The target was a DUF6869 domain-containing protein from Verrucomicrobiota: MLLDPKIVAQFWLAYWDKSIPERERELSSWVEDLLANAIWKDAEYSLAIVEAIHEADHEQKLIEVFAAGPVEDLLANHGNAVINRIEQKARSDNAFAQVLGGVWQNTMTDEIWNRVKAVRDTSIWADPRR

The starting binder was a nanobody (VHH): QVQLVESGGGLVQTGGSLRLSCAASGRTFSIKIMGWFRQAPGKEREFVSSIIWSVGITFYANSVKGRFTISRDNAKNTVYLQMNSLKAEDTAVYYCAAGTEYDIYPDREELYDYWGQGTQVTVSS

Computed backbone of the complex, before any changes:
Amino acid sequence: MLLDPKIVAQFWLAYWDKSIPERERELSSWVEDLLANAIWKDAEYSLAIVEAIHEADHEQKLIEVFAAGPVEDLLANHGNAVINRIEQKARSDNAFAQVLGGVWQNTMTDEIWNRVKAVRDTSIWADPRR
Amino acid sequence: QVQLVESGGGLVQTGGSLRLSCAASGRTFSIKIMGWFRQAPGKEREFVSSIIWSVGITFYANSVKGRFTISRDNAKNTVYLQMNSLKAEDTAVYYCAAGTEYDIYPDREELYDYWGQGTQVTVSS
Repeated sequence: MLLDPKIVAQFWLAYWDKSIPERERELSSWVEDLLANAIWKDAEYSLAIVEAIHEADHEQKLIEVFAAGPVEDLLANHGNAVINRIEQKARSDNAFAQVLGGVWQNTMTDEIWNRVKAVRDTSIWADPRR
Repeated sequence: QVQLVESGGGLVQTGGSLRLSCAASGRTFSIKIMGWFRQAPGKEREFVSSIIWSVGITFYANSVKGRFTISRDNAKNTVYLQMNSLKAEDTAVYYCAAGTEYDIYPDREELYDYWGQGTQVTVSS
């Protein structure tokens, strides 16, 4: 009985929304711990949360935090399990390809990292040589 | 370092209602999640309901969804289980449990570090 990924995504967006006072954002801090736990334990659920965050962040206001946080962590921990679907999403969704432009190799194998680089769009990033 | 005391169990007829309480004491600032499990004679203990302490998000087993409601009173460090439309299959010892970590699987017993002694709920047909 997992929490709906859309609900997790809404709390994640609220936690990082700098237009909300820090004290109010801290009420959502549990979502960072829950998301870290999800990435550690369940690649499929984590991917569902990543997809829900991407869909909810319509203007990509949090693209830097999203790319460098949950997207990079998912690929670093579960690259083999998710890379095919990450590639499919990047090919069908240019905004997601742009998210991948902000992902660092981290602990990814060279094989996974090369596949990420092949589908990413770095055009909006100041240092695309990551 | 956390003590949990359940109360409110008893005998009730089918279709009736009962409210369980679980008061936490000790190092209660460390509690992240509280919940209820139950064990009928000869069966494994099963998840009933839980609540994320800081934000009040709730989880229910399918067998109790729509009939049971978990709630909290943070000032009293207490969780409640309102049980409505009780059935014979709800007869069990009900255990309060508390955990100090967040987890995506709120129904797993290993999430919960502290357990009460249990309170008997008996639903007569």

The site comprised the target's helical residues I7, F11, L27, W30, D33, L34, N37, A38, K41 and Y45, with loop residues M1, L2, L3 and D42. Numbering runs sequentially along each chain, without an antibody scheme. All structures and binding outcomes described here were predicted by computer, and none was measured in an experiment.

## Design 1: F29S

The CDR1 replacement F29S gave a predicted gain and became the parent sequence, the basis for further designs. The starting nanobody had no reliable placement on the target, whereas this one did. S29 made no lasting contact with the target, so the benefit may have been indirect.

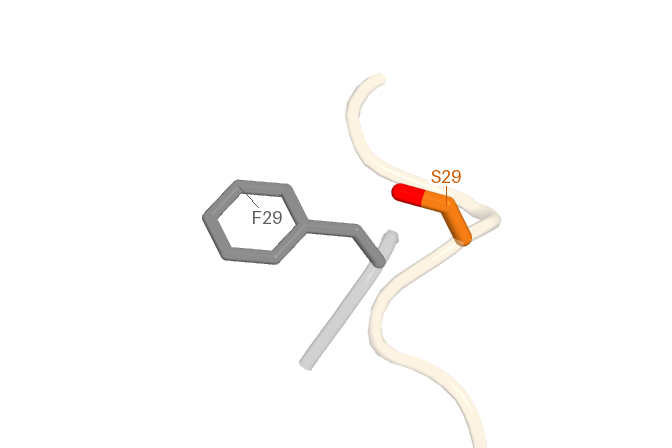
F29S is shown with the old side chain gray and the new one orange; target residues, blue in close-ups, are too distant to appear here. Here and below, any dashes link polar atoms that lie close in one sampled model; the text counts only contacts that most of the models share.

## Design 2: D103E

With D103E in CDR3, predicted affinity was lower. D103 had formed a salt bridge with target K41, and the variant could not be placed reliably. Glutamate kept the charge but added a methylene group, so negative charge alone seemed insufficient here.

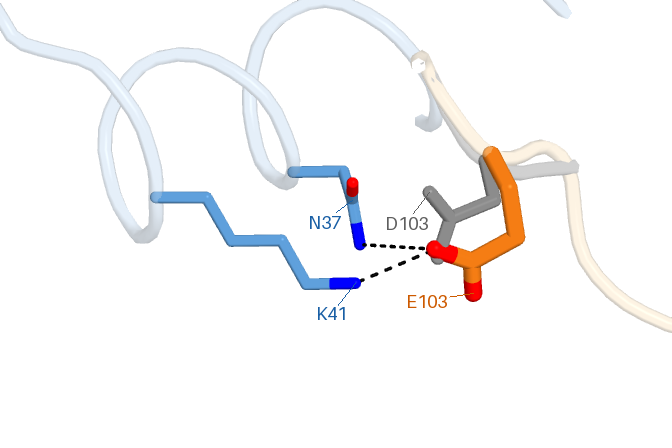
D103E is shown with target N37 and K41.

## Design 3: S54I

S54I in CDR2 was predicted to be neutral. Serine had only grazed target L27 and W30, while the larger, nonpolar isoleucine packed against both. The closer contact brought no evident advantage, and the parent sequence stayed unchanged.

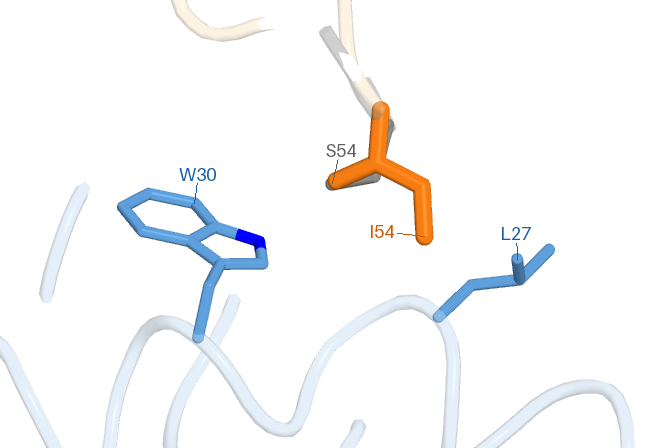
S54I is shown beside target L27 and W30.

## Design 4: Y102L

The CDR3 replacement Y102L produced a predicted loss. Tyrosine had rested against target W30 and D33, but with leucine the binding mode became uncertain. A branched aliphatic group was probably a poor substitute for a flat ring beside tryptophan.

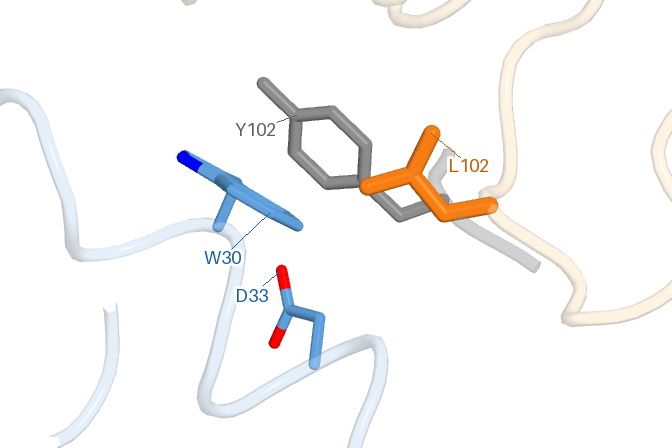
Y102L appears with target W30 and D33.

## Design 5: F59L

For F59L in CDR2, the predicted effect was negative. F59 had packed against target L3, and the variant gave no convincing complex. Leucine was still hydrophobic, suggesting that the ring's reach or shape mattered.

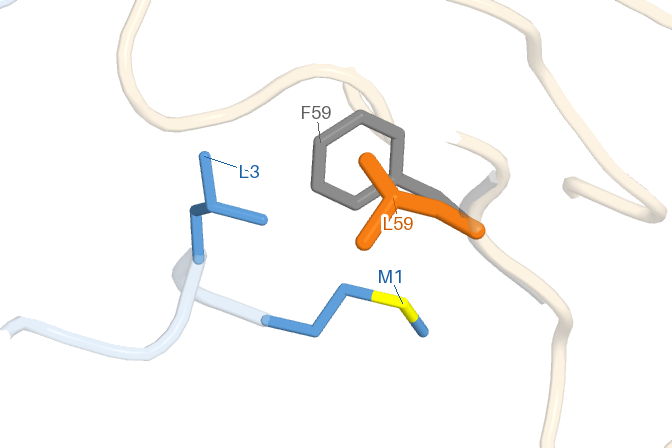
F59L is shown near target M1 and L3.

## Design 6: Y102R

Y102R was predicted to be strongly deleterious. Where tyrosine had lain against target W30 and D33, arginine left the nanobody without a dependable position. Although it could in principle pair with D33, its flexible, charged side chain apparently could not replace the aromatic packing.

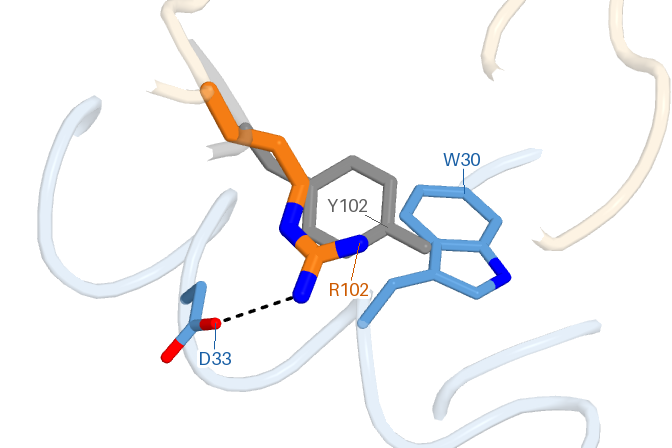
Y102R is shown with target W30 and D33.

## Design 7: S54T

S54T lowered predicted affinity. Serine had lightly brushed target L27 and W30, and with threonine the interface was no longer well defined. These contacts did not explain why threonine fared worse when isoleucine, also branched, was tolerated.

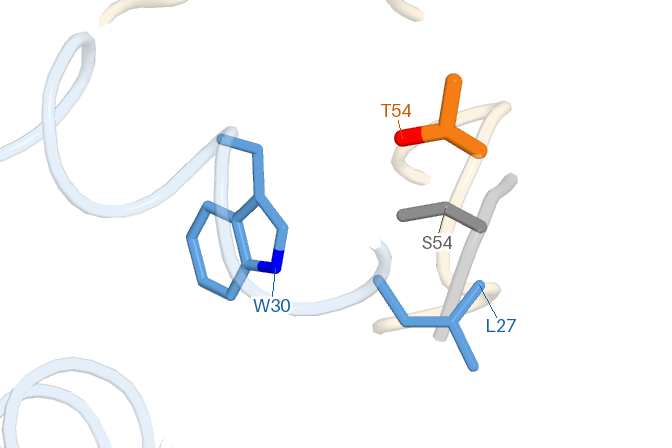
S54T appears beside target L27 and W30.

## Design 8: S54I+L111E

With S54I+L111E, predicted affinity was higher, and both replacements entered the parent sequence. I54 packed against target W30, which serine had only skimmed. In CDR3, L111 had lacked a persistent contact, whereas E111 formed a salt bridge with target K41.

Binder Y102 gained packing against target L34 and a backbone hydrogen bond to target N37, while binder I104 lost its own backbone bond to N37. Binder D107 gained a hydrogen bond to the backbone of target M1. Since S54I alone had been neutral, the gain probably depended on L111E, by itself or together with I54.

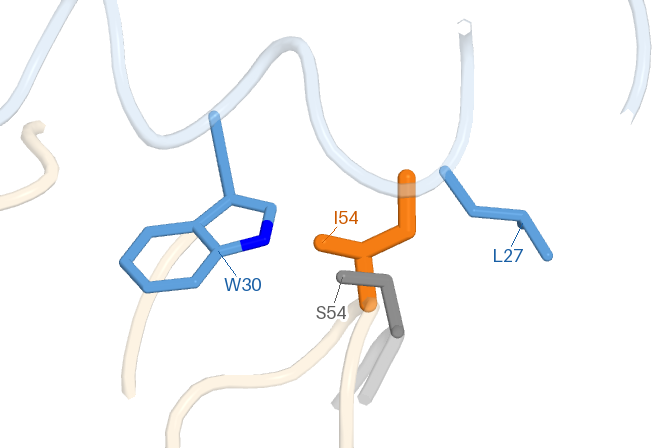
S54I, one replacement of the pair, is shown with target L27 and W30.

## Design 9: F59K

F59K caused a large predicted loss. In the parent sequence, F59 now lay against target M1 as well as L3; with lysine, no clear arrangement emerged. A charge beside these nonpolar residues probably compounded the loss of the ring.

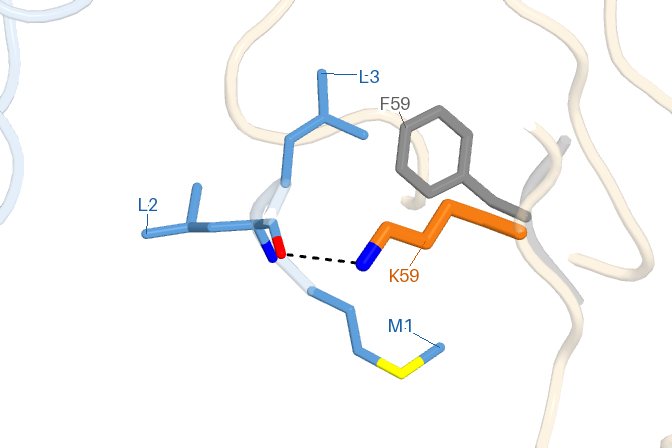
F59K is shown with target M1, L2 and L3.

## Design 10: D103Q

D103Q left predicted affinity about the same and was not kept. The salt bridge to target K41 gave way to marginal contact with target L34 and K41, while binder I104 gained packing against target N37 and K41. That packing, or the presence of binder E111, may have made the charge at 103 dispensable.

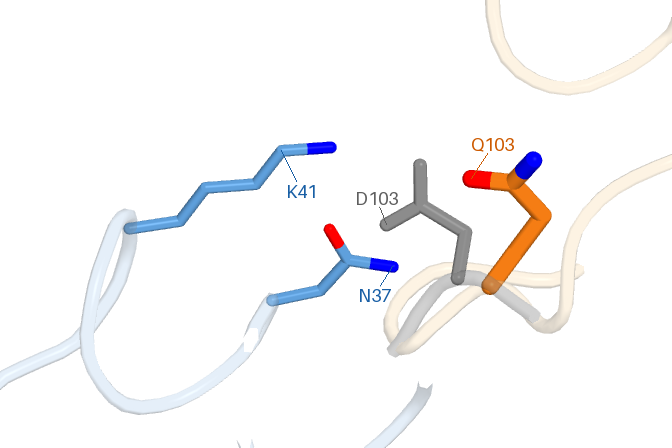
D103Q appears with target N37 and K41.

## Design 11: I104F

For I104F in CDR3, the predicted effect was strongly negative. Isoleucine had nestled among target L2, L34, A38 and Y45, whereas the variant had no trustworthy placement. This largely hydrophobic pocket seemed unsuited to a bulkier, rigid ring.

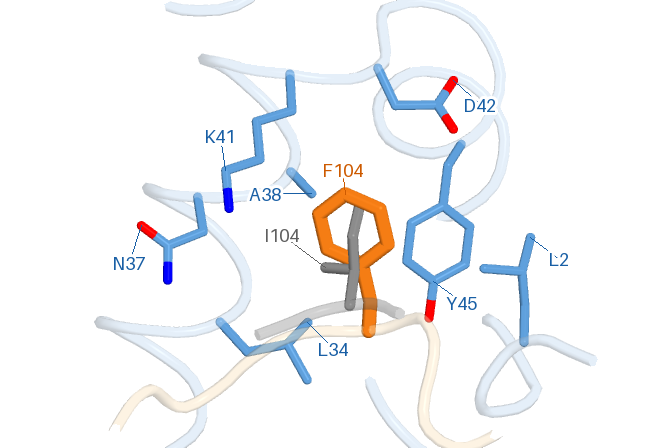
I104F is shown among target residues including L2, L34, A38 and Y45.

## Design 12: I104A

I104A made predicted affinity much lower. The complex became uncertain, probably because a methyl group could not fill the space isoleucine had occupied between target L2, L34, A38 and Y45. Together with I104F, this suggested a pocket selective for size and shape.

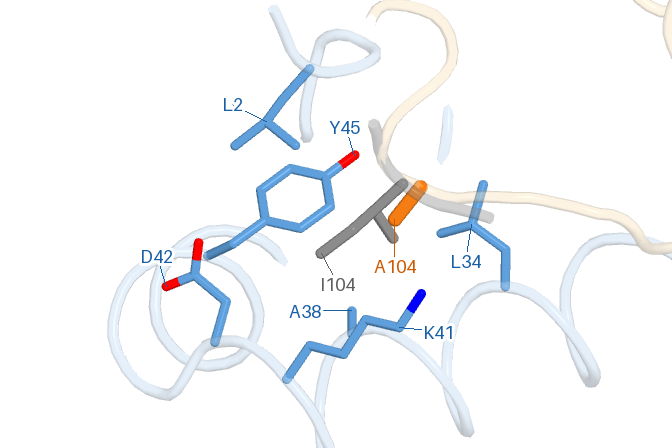
I104A appears with target L2, L34, A38, K41, D42 and Y45.

## Design 13: G99K

The CDR3 replacement G99K gave a large predicted gain and joined the parent sequence. Neither glycine nor lysine touched the target consistently. Elsewhere, binder I104 recovered its backbone hydrogen bond to target N37, binder Y105 gained packing against target K41, and binder D107 stopped packing against target M1. Replacing flexible glycine may have steadied the loop in a favorable shape.

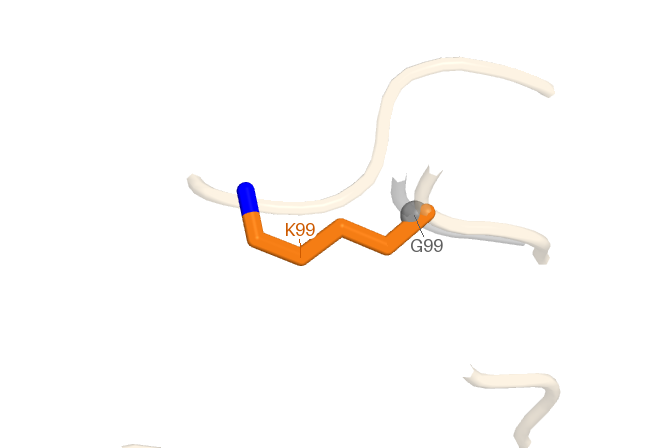
G99K is shown with no target residue near enough to draw.

## Design 14: Y102G

Y102G was predicted to be highly deleterious. It removed the side chain that had packed against target W30, D33 and L34, leaving the binding mode unresolved. Glycine may also have loosened the loop, but loss of the ring was common to every replacement tried here.

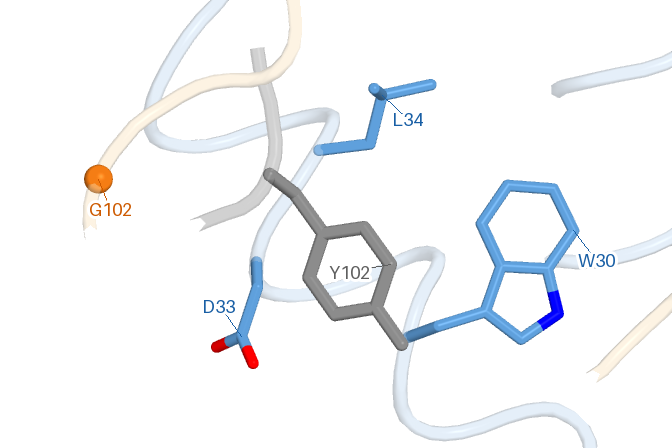
Y102G is laid onto the earlier design's pose, with target W30, D33 and L34.

## Design 15: D103K

With D103K, predicted affinity was far lower. Aspartate had paired with target K41, and the lysine variant found no reliable orientation. Because uncharged glutamine had been tolerated, repulsion from K41 or poor fit seemed likelier causes than the missing salt bridge alone.

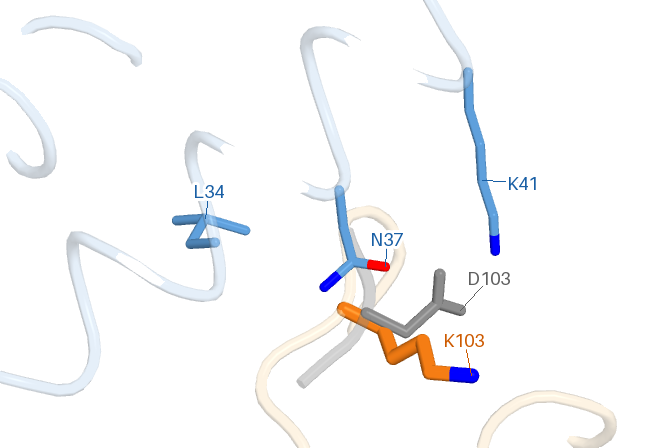
D103K is shown beside target L34, N37 and K41.

## Design 16: P106Q

P106Q in CDR3 was predicted to be beneficial and was carried forward. Proline had packed against target M1, whereas glutamine formed a backbone-to-backbone hydrogen bond with it. Binder I104 also gained packing against target N37, and binder D107 against target M1. Proline restricts the backbone and lacks an amide hydrogen, so its removal may have mattered more than the glutamine side chain.

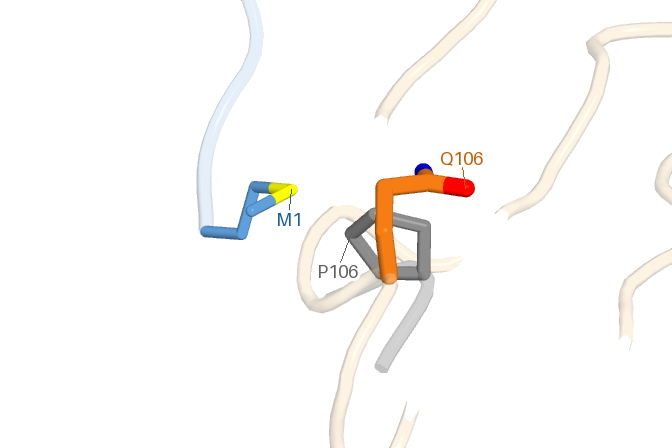
P106Q appears with target M1.

## Design 17: F59L+I104D

F59L+I104D brought a large predicted loss. F59 had contacted target M1 and L3, while I104 had packed against target L2, L34, N37, A38 and Y45 and bonded to N37 through its backbone. The variant yielded no credible complex. Burying aspartate in that pocket was probably costly, but F59L had already been unfavorable in an earlier parent sequence, and their shares could not be separated.

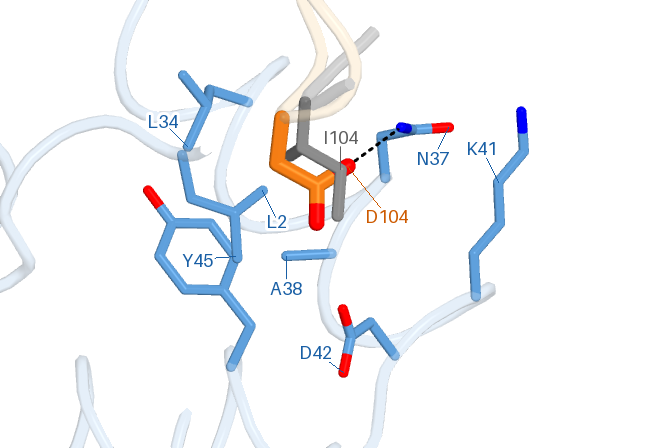
I104D, one replacement of the pair, is shown among target residues including L2, L34, N37, A38 and Y45.

## Design 18: K99G

For the reversion K99G, the predicted effect was strongly negative, and K99 was retained. Again, neither residue had a lasting target contact. Binder I104 lost its backbone hydrogen bond to target N37 as binder Y102 gained one, and binder Y105 no longer packed against target K41. This largely mirrored G99K, supporting an indirect influence on the loop.

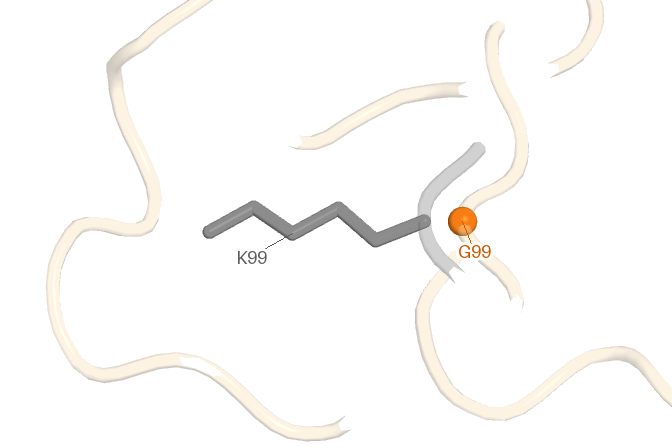
K99G is shown with no target residue within drawing range.

## The resulting nanobody

The best design overall was F29S+S54I+G99K+P106Q+L111E, from design 16. It showed a large predicted gain over the start and had a confidently modelled interface.

Its sequence was: QVQLVESGGGLVQTGGSLRLSCAASGRTSSIKIMGWFRQAPGKEREFVSSIIWIVGITFYANSVKGRFTISRDNAKNTVYLQMNSLKAEDTAVYYCAAKTEYDIYQDREEEYDYWGQGTQVTVSS

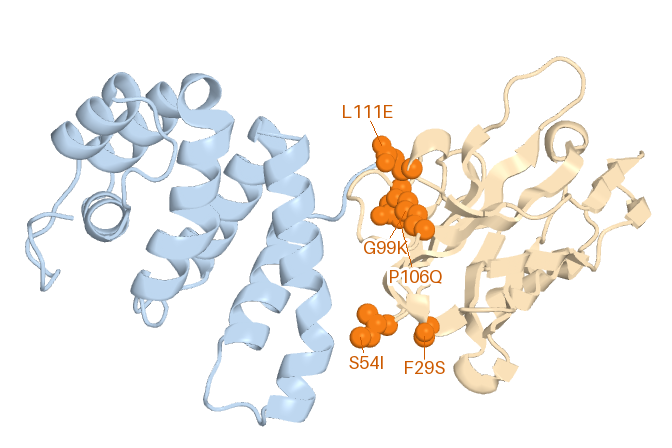
The whole final complex is shown with the target pale blue, the binder pale orange and the side chains that differ from the start as orange spheres.

## What the predictions favored

The predictions favored a CDR3 with aromatic Y102 against target W30, D33 and L34, and medium-sized, branched I104 among target L2, L34, A38 and Y45, its backbone bonded to target N37. Acidic D103 and E111 paired with target K41, although glutamine was tolerated at 103. Binder Y105 packed against target L2, K41 and D42 and hydrogen-bonded to D42, while Q106 and D107 bonded to the backbone of target M1.

In CDR2, aromatic F59 was preferred against target M1 and L3. Nonpolar I54, V55 and I57 together covered target L3, F11 and W30, and framework F47 met target M1. Binder positions 47, 55, 57, 105 and 107 were never varied, so their roles rested on modelled contacts alone. Away from direct contact, serine was favored over phenylalanine at 29, and lysine over glycine at 99.

The predictions argued against removing the binder's rings at 59 or 102, markedly shrinking or enlarging I104, and probably placing a charge there. They also disfavored glutamate or lysine at 103, threonine at 54, and keeping proline at 106.